Nanobody variants against a bacterial SnoaL-like domain-containing protein

Target, the SnoaL-like protein: MSEREKIVRLWFNMWLTQQDLGIDSIFAEDVVYTESWCPQYSDRETVKHWFEEWNTRGKVLAWDIKQFFHQGNQTVVVWYFKNQMDNGKIEEFDGISLIEWTQDNKIKTLKEFGCNLNNYNPYQNGNAPEFRNEKTNWF

Starting binder, a nanobody: QLQLVESGGGLVQAGGSLRLSCTASGSPDFMGWFRQGPGKEREFVAVIDFVEGYTYYVDSVKGRFTISRDNAKNTLYLQMNSLKSEDTAVYYCAAWKRIDEPTYRYWGKGTRVTVSS

Predicted structure:
Amino acid sequence: MSEREKIVRLWFNMWLTQQDLGIDSIFAEDVVYTESWCPQYSDRETVKHWFEEWNTRGKVLAWDIKQFFHQGNQTVVVWYFKNQMDNGKIEEFDGISLIEWTQDNKIKTLKEFGCNLNNYNPYQNGNAPEFRNEKTNWF
Amino acid sequence: QLQLVESGGGLVQAGGSLRLSCTASGSPDFMGWFRQGPGKEREFVAVIDFVEGYTYYVDSVKGRFTISRDNAKNTLYLQMNSLKSEDTAVYYCAAWKRIDEPTYRYWGKGTRVTVSS
């Protein structure tokens, strides 16, 4: 297992255990972390505060790594995510993180991309496709 | 429930070595070491993940400390080499299980390491 893959697994396990297992060791001081729904955290101190504050409002139930792709100083990790907020609301989706590394293996940038889970066949009832009337924050 | 017992702390001169042990009474998914120096908050030192099979260390101990497990004895070790006065702390063994509902963390009582110059 590469050092970069260990860091990504450790980052996910911090969320799964709600424990800071070395945020200061895995991120560049000037990291830019972007969530798929637009929030952006522009240094390590803010990422640490976000981790601490978010975990007072909910818990991550699953963050399953499906696959890694590596090229140069970049990694793409494919995953499934599920949380439960304190009000009982369940959120889950597939996603990827595109990560750029420093030469000494710290996360310099990380951008998350989300994907909805509720796939359906628009052609279920014939050759004229039928689409759901769904609202998403992305469209 | 997991029960954790640490041992192996003591007084050692700078540059020396010490080996900490932690015996667990269960089958955790993760085990690790934390430390608390005088007047400081408890900080992460090292972790071993038994499910995914990796180890990770805080930068200040990389290359000097080695975390390992003896599966036959269900014992976690921390081999600490090239010790510095900054390594003086109470060292805590910790263990976790990974489940869908609340993640549990179990702590030992700690073992004191003093590094004299």
């Amino acid at each position: 297992m590469s050092e970069r893959e260990k860091i990504v697994r450790l980052w996910f396990n911090m969320w799964l255990t709600q424990q800071d297992l070395g945020i200061d060791s895995i991120f560049a001081e000037d990291v830019v972390y972007t969530e798929s729904w637009c929030p952006q955290y522009s240094d390590r101190e803010t990422v640490k505060h976000w981790f601490e504050e978010w975990n007072t409002r909910g818990k991550v139930l699953a963050w399953d790594i499906k696959q890694f792709f590596h090229q140069g100083n970049q990694t793409v990790v494919v995953w499934y995510f599920k949380n439960q907020m304190d009000n009982g609301k369940i959120e889950e989706f597939d996603g990827i993180s595109l990560i750029e590394w420093t030469q000494d293996n710290k996360i310099k940038t990380l951008k998350e991309f989300g994907c909805n889970l509720n796939n359906y066949n628009p052609y279920q009832n014939g050759n004229a496709p039928e689409f759901r009337n769904e609202k998403t924050n992305w469209f | 429930q997991l029960q954790l017992v640490e041992s192996g702390g003591g007084l050692v001169q700078a540059g020396g070595s010490l080996r900490l042990s932690c015996t667990a009474s269960g089958s955790p998914d993760f085990m690790g070491w934390f430390r608390q120096g005088p007047g400081k908050e408890r900080e992460f030192v090292a972790v071993i993940d038994f499910v995914e099979g990796y180890t990770y260390y805080v930068d200040s101990v990389k290359g000097r400390f080695t975390i390992s497990r003896d599966n036959a004895k269900n014992t976690l070790y921390l081999q600490m080499n090239s010790l510095k006065s900054e390594d003086t702390a109470v060292y805590y063994c910790a263990a976790w299980k990974r489940i869908d509902e609340p993640t549990y963390r179990y702590w030992g009582k700690g073992t004191r390491v003093t590094v004299s110059s």

The site spans the target's helical residues from E3 to T17, the loop from Q18 to G22, and helical S25 and I26, along with strand residues including K59, L61, K82 and K106. Numbering is sequential along each chain and follows no antibody scheme. Nothing here is measured: all structures and outcomes are computed. Each mutant is compared with its parent, the best design so far.

Q: Binder Y56 rests against target I7, L10 and I26. Is it true that Y to V at position 56 leaves binding unaffected?

A: No, predicted binding drops sharply, and the parent stays. The mutant cannot be placed reliably on the target. Valine is hydrophobic, but probably too short to cover this patch.

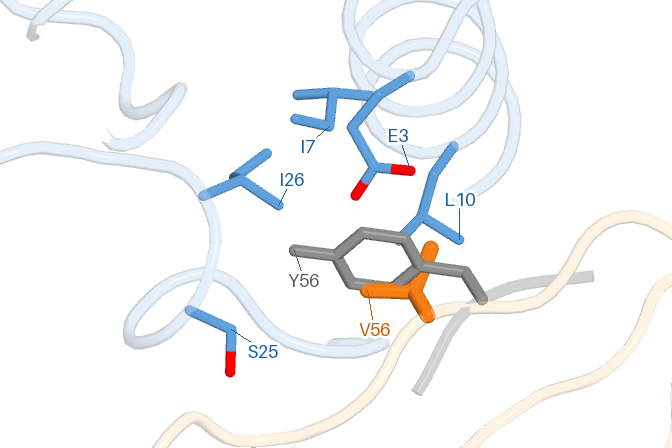
Y to V at position 56, with the old side chain gray, the new one orange, and target residues including I7, L10 and I26 blue. Only one of the repeated predictions is pictured each time, with dashes for its possible hydrogen bonds; a bond that most other predictions lack is treated as absent in the text.

Q: Binder Y54 touches target M1, K6, R9 and L10 and hydrogen-bonds to N13. How does Y to H at position 54, with Y to F at position 56 on the hydrophobic patch, affect affinity?

A: Predicted affinity decreases greatly, and neither change is kept. No dependable complex emerges. Histidine is smaller than tyrosine and phenylalanine lacks its hydroxyl; either could matter.

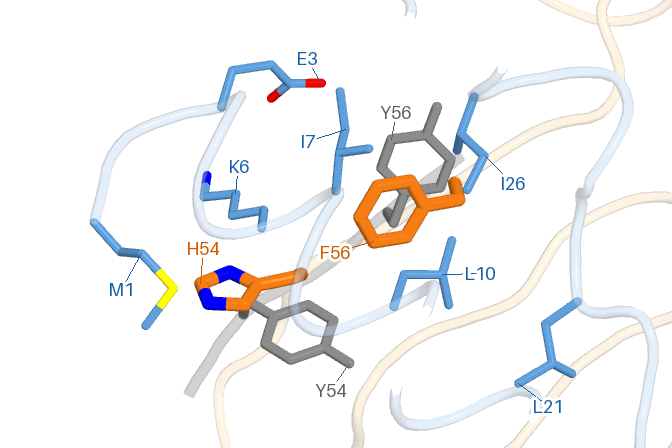
Y to H at position 54 and Y to F at position 56, with target K6, I7, L10 and I26.

Q: Binder E52 forms a salt bridge with target R9, while binder Y56 covers target I7, L10 and I26. Is E to Y at position 52, with Y to L at position 56, favourable or unfavourable?

A: Strongly unfavourable in the prediction, so the parent stands. The binding geometry is uncertain. The pair removes a negative charge at one position and an aromatic ring at the other, and their effects cannot be separated.

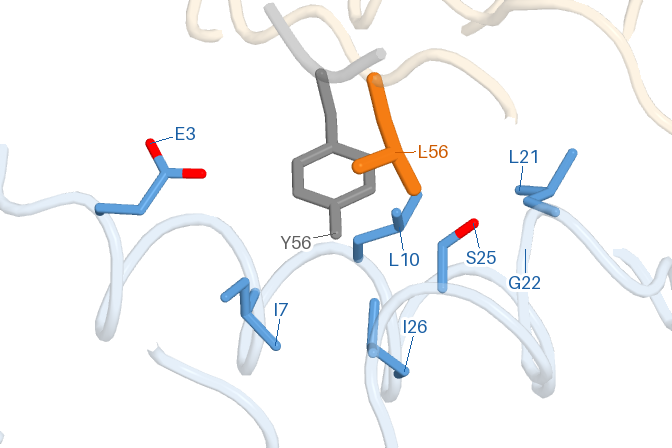
Y to L at position 56, with target I7, L10 and I26.

Q: Does E to H at position 52 alone, replacing the partner of target R9, leave binding unaffected?

A: No, computed binding falls steeply, and E52 stays. The mutant finds no convincing placement. Histidine is mostly uncharged at neutral pH, so it likely cannot sustain the salt bridge.

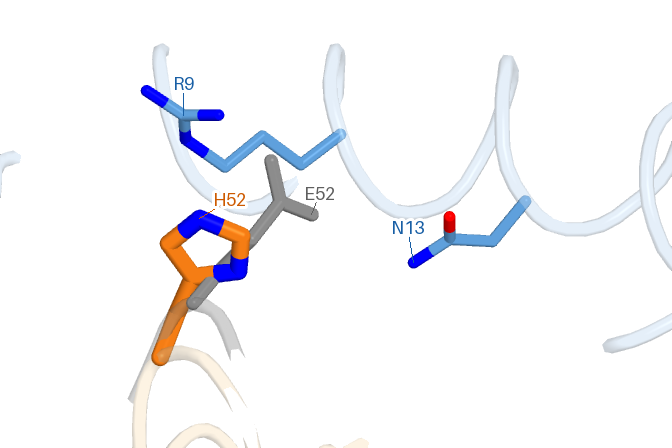
E to H at position 52, with target R9 and N13.

Q: Binder P28, in the first binding loop, makes no lasting target contact. What does P to A at position 28 do to affinity?

A: Predicted affinity increases, and this mutant becomes the parent. Alanine makes no lasting contact either, so contacts do not explain the gain. Removing proline's backbone constraint may help the loop settle.

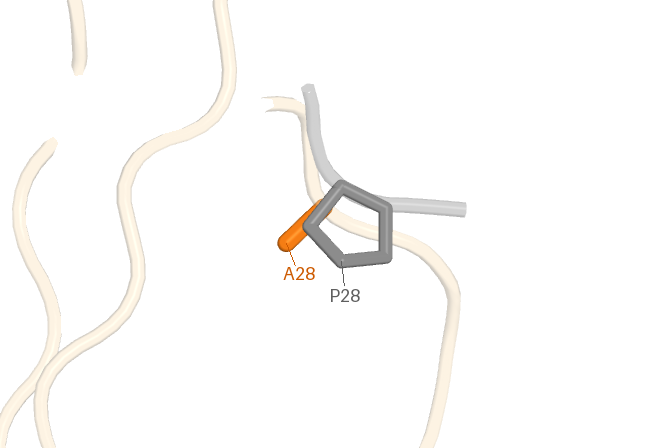
P to A at position 28, with no target residue near enough to draw.

Q: Is E to D at position 52, which keeps an acid opposite target R9, favourable or unfavourable?

A: Very unfavourable for predicted binding, and the change is dropped. No reliable complex results. Aspartate is one carbon shorter, which suggests that reach matters here as well as charge.

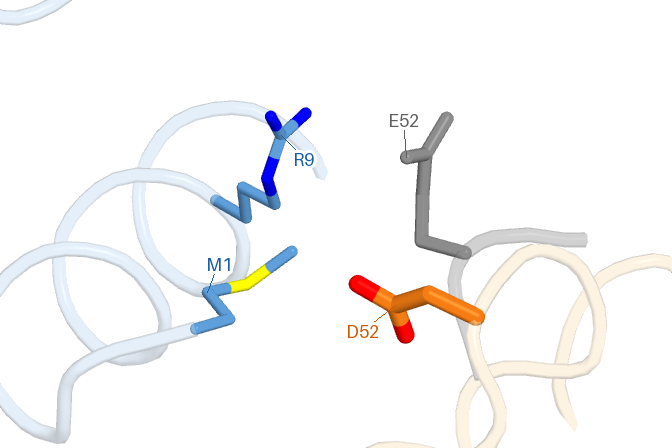
E to D at position 52, with target M1 and R9.

Q: Binder D49 hydrogen-bonds to target N13. Is it true that D to S at position 49 makes no difference?

A: No, binding is expected to be far weaker, and the parent remains. The mutant's position on the target is unresolved. Serine may be too small to fill the space beside N13 or support the binder's local shape.

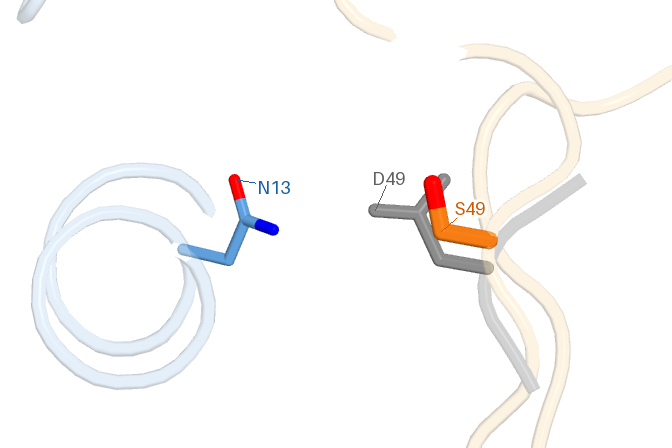
D to S at position 49, with target N13.

Q: Binder Y54 lies along target M1, K6, R9 and L10 and bonds to N13. How does Y to M at position 54 affect affinity?

A: Modelled affinity decreases greatly, so tyrosine stays. There is no trustworthy structure to inspect. Methionine offers neither a flat ring nor a hydroxyl, which probably let tyrosine combine packing with hydrogen bonding on this helix.

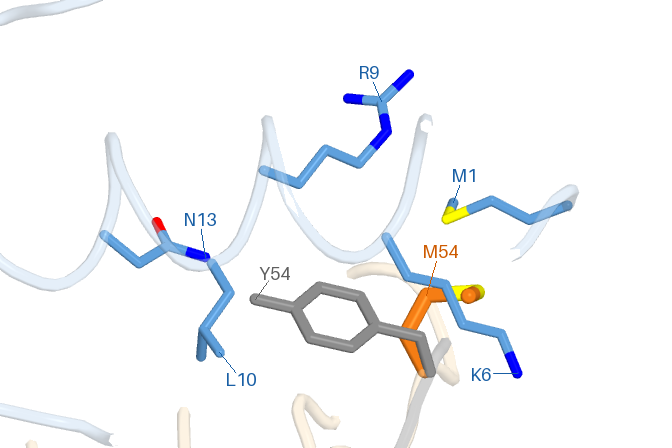
Y to M at position 54, overlaid on the parent's pose, with target K6, R9, L10 and N13.

Q: Binder R98 hydrogen-bonds to the backbone of target L61, and binder R105 to target Q19. Is R to Y at position 98, with R to K at position 105, favourable or unfavourable?

A: Strongly unfavourable as computed, and both arginines stay. Binder Y98 bonds to target N13 and touches L16, while binder K105 bonds to target Q19 and the Q18 backbone. Binder F30 gains contact with target L21, and binder P102 leaves target K59. Losing the hold on the target's strand may outweigh the new contacts, though neither change is tested alone.

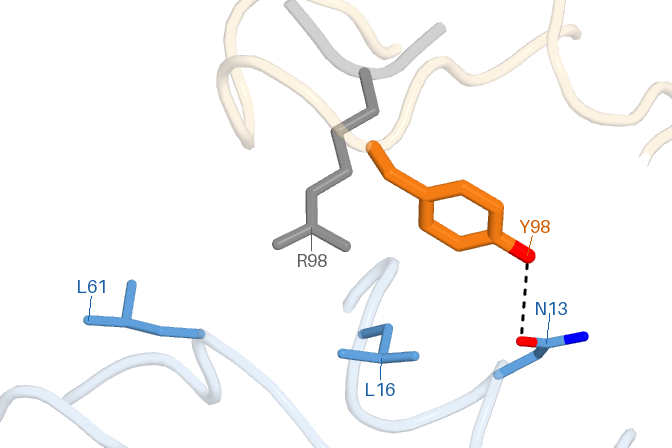
R to Y at position 98, with target N13, L16 and L61.

Q: Binder F30 leans on target N13. Does F to P at position 30 leave binding unaffected?

A: No, predicted binding drops a long way, and the parent is retained. The complex is poorly defined. Proline restricts the backbone and removes its amide hydrogen, which may distort this part of the binder.

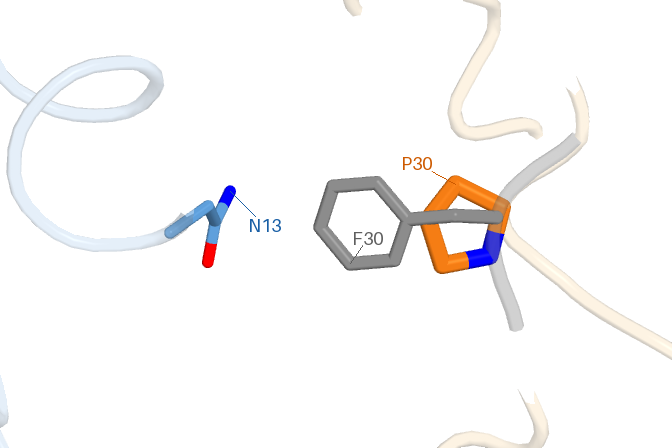
F to P at position 30, overlaid on the parent's pose, with target N13.

Q: Binder W96 sits against target T17, Q19 and L21. What is the effect of W to L at position 96 on affinity?

A: Computed affinity decreases sharply, so W96 stays. The mutant has no clear binding arrangement. Hydrophobicity alone seems insufficient on this partly polar surface, where a flat ring may fit better.

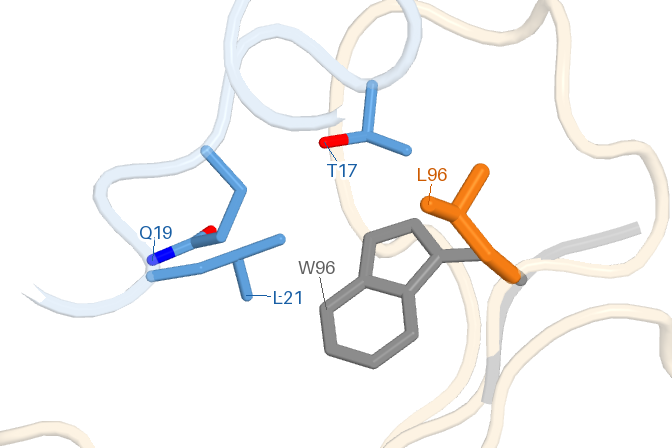
W to L at position 96, overlaid on the parent's pose, with target T17, Q19 and L21.

Q: Is W to T at position 96, facing those same three target residues, favourable or unfavourable?

A: Highly unfavourable in the prediction, and it is set aside. Again the placement is unreliable. Threonine offers polarity, but its short, branched side chain probably cannot span the surface.

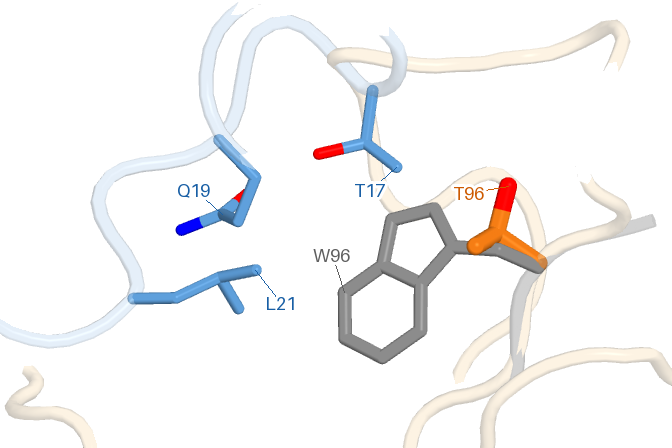
W to T at position 96, overlaid on the parent's pose, with target T17, Q19 and L21.

Q: Binder P102, in the third binding loop, touches target K59. Is it true that P to I at position 102 leaves binding unaffected?

A: No, predicted binding rises greatly, making this the new parent. Isoleucine has no persistent target contact, but neighbouring binder E101 now meets target K82. The benefit is probably indirect, with the loop rearranging once proline is gone.

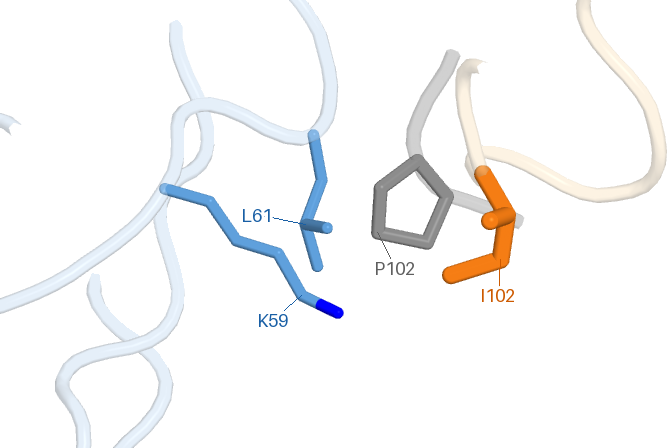
P to I at position 102, with target K59 and L61.

Q: Binder E52 still pairs with target R9, and binder Y56 covers target I7, L10 and I26. How does E to D at position 52, with Y to F at position 56, affect affinity?

A: Predicted affinity decreases, and neither change is carried forward. Binder D52 loses the salt bridge and only grazes target M1. Binder F56 keeps target L10 and I26 but trades I7 for S25, and binder E101 loses target L61. The missing bridge is a plausible cause, given the earlier result for aspartate alone.

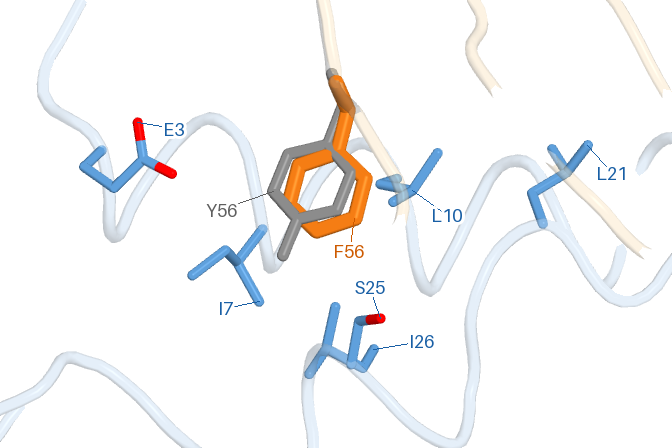
Y to F at position 56, with target I7, L10, S25 and I26.

Q: In this parent, binder W96 contacts target T17 and Q19. Is W to H at position 96 favourable or unfavourable?

A: Neither; it looks neutral in the prediction, and the parent stays. Histidine keeps both contacts. Binder R105 shifts its hydrogen bond from target Q19 to the Q18 backbone, and binder W107 reaches target Q19. A smaller flat ring seems sufficient, although leucine and threonine are tested in a different parent.

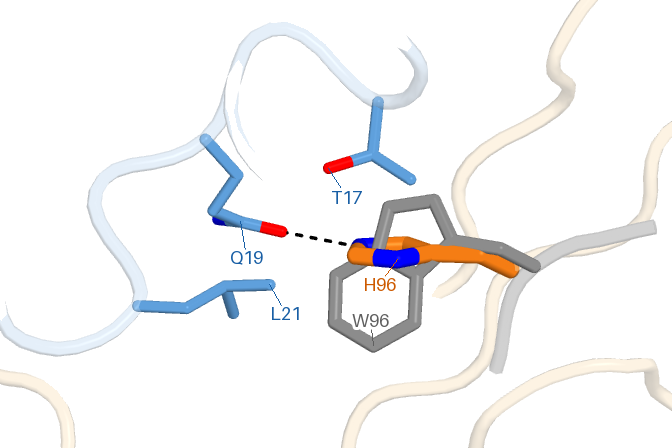
W to H at position 96, with target T17, Q19 and L21.

Q: Binder F30 touches target N13 and L21, and binder D49 bonds to that same N13. Does F to M at position 30, with D to N at position 49, leave binding unaffected?

A: No, modelled binding rises, and both changes enter the parent. Binder M30 only brushes target N13, T17 and L21, and binder N49 just reaches target N13. However, binder E52 gains a hydrogen bond to target N13, and binder Y56 adds contacts with target K6 and S25. The pair may let these neighbours seat better; neither change can be credited alone.

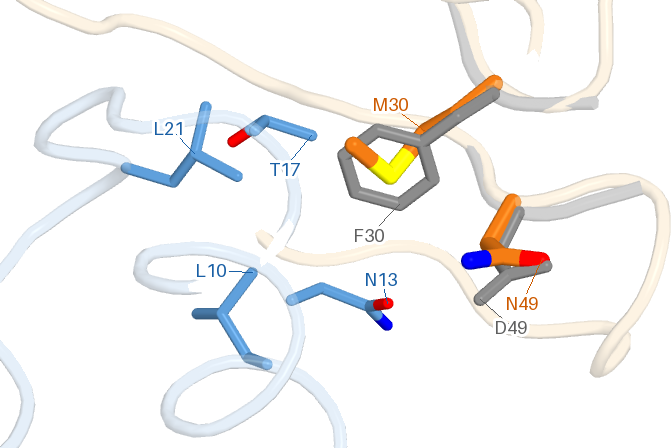
F to M at position 30 and D to N at position 49, with target L10, N13, T17 and L21.

Q: Binder Y54 spans target M1, K6, R9, L10 and N13, while binder T55 skims target K6. What does Y to D at position 54, with T to Q at position 55, do to affinity?

A: Predicted affinity decreases, and the parent stands. Binder D54 keeps target K6 and forms a salt bridge with R9, but loses M1, L10 and N13. Binder Q55 still only skims target K6. Binder I102 gains target K59, and binder Y56 loses target S25. The new bridge probably cannot replace the ring's broad contact, though glutamine may contribute to the loss.

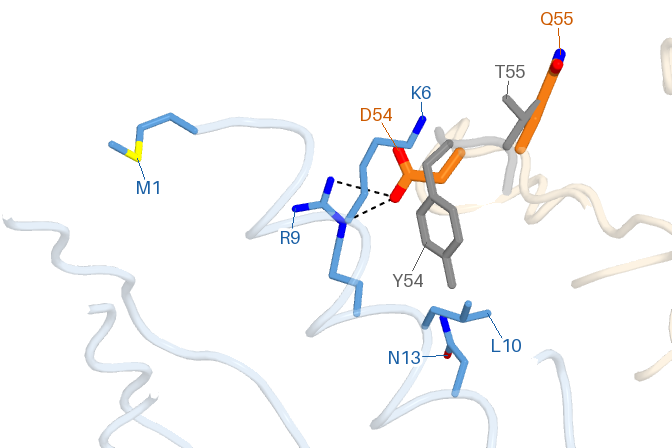
Y to D at position 54 and T to Q at position 55, with target K6, R9, L10 and N13.

The best design overall carries P to A at position 28, F to M at position 30, D to N at position 49 and P to I at position 102. It is predicted to bind far better than the start, with a confidently modelled interface.

Its sequence: QLQLVESGGGLVQAGGSLRLSCTASGSADMMGWFRQGPGKEREFVAVINFVEGYTYYVDSVKGRFTISRDNAKNTLYLQMNSLKSEDTAVYYCAAWKRIDEITYRYWGKGTRVTVSS

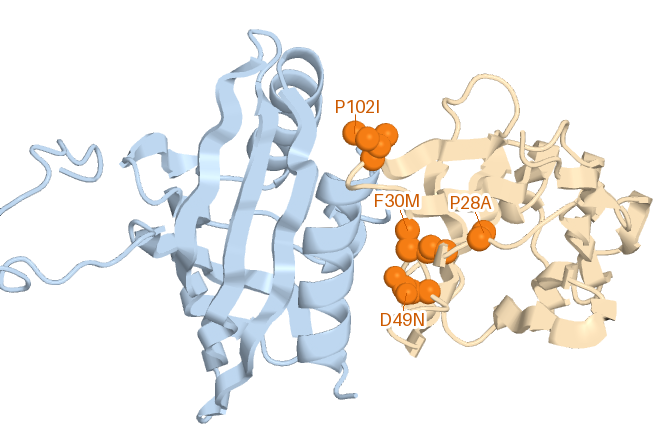
The final complex, with the target pale blue, the binder pale orange, and side chains that differ from the start as orange spheres.

Against this target, the predictions favour a binder with glutamate at 52 to reach target R9, tyrosine at 54 to lie along the helix and bond to target N13, and tyrosine at 56 over target L10 and I26. They also favour a flat ring, tryptophan or histidine, at binder position 96 against target T17 and Q19. Around this core, binder R98 and T103 bond to the target backbone, binder R105 bonds to target Q19, and binder D59 and E101 pair with target K106 and K82, though none of these is tested singly.

In the binder's loops, the predictions prefer alanine at 28 and isoleucine at 102 to proline, and favour methionine at 30 together with asparagine at 49. They argue against proline at 30, serine at 49, a shorter or uncharged side chain at 52, and giving up the rings at 54, 56 or 96.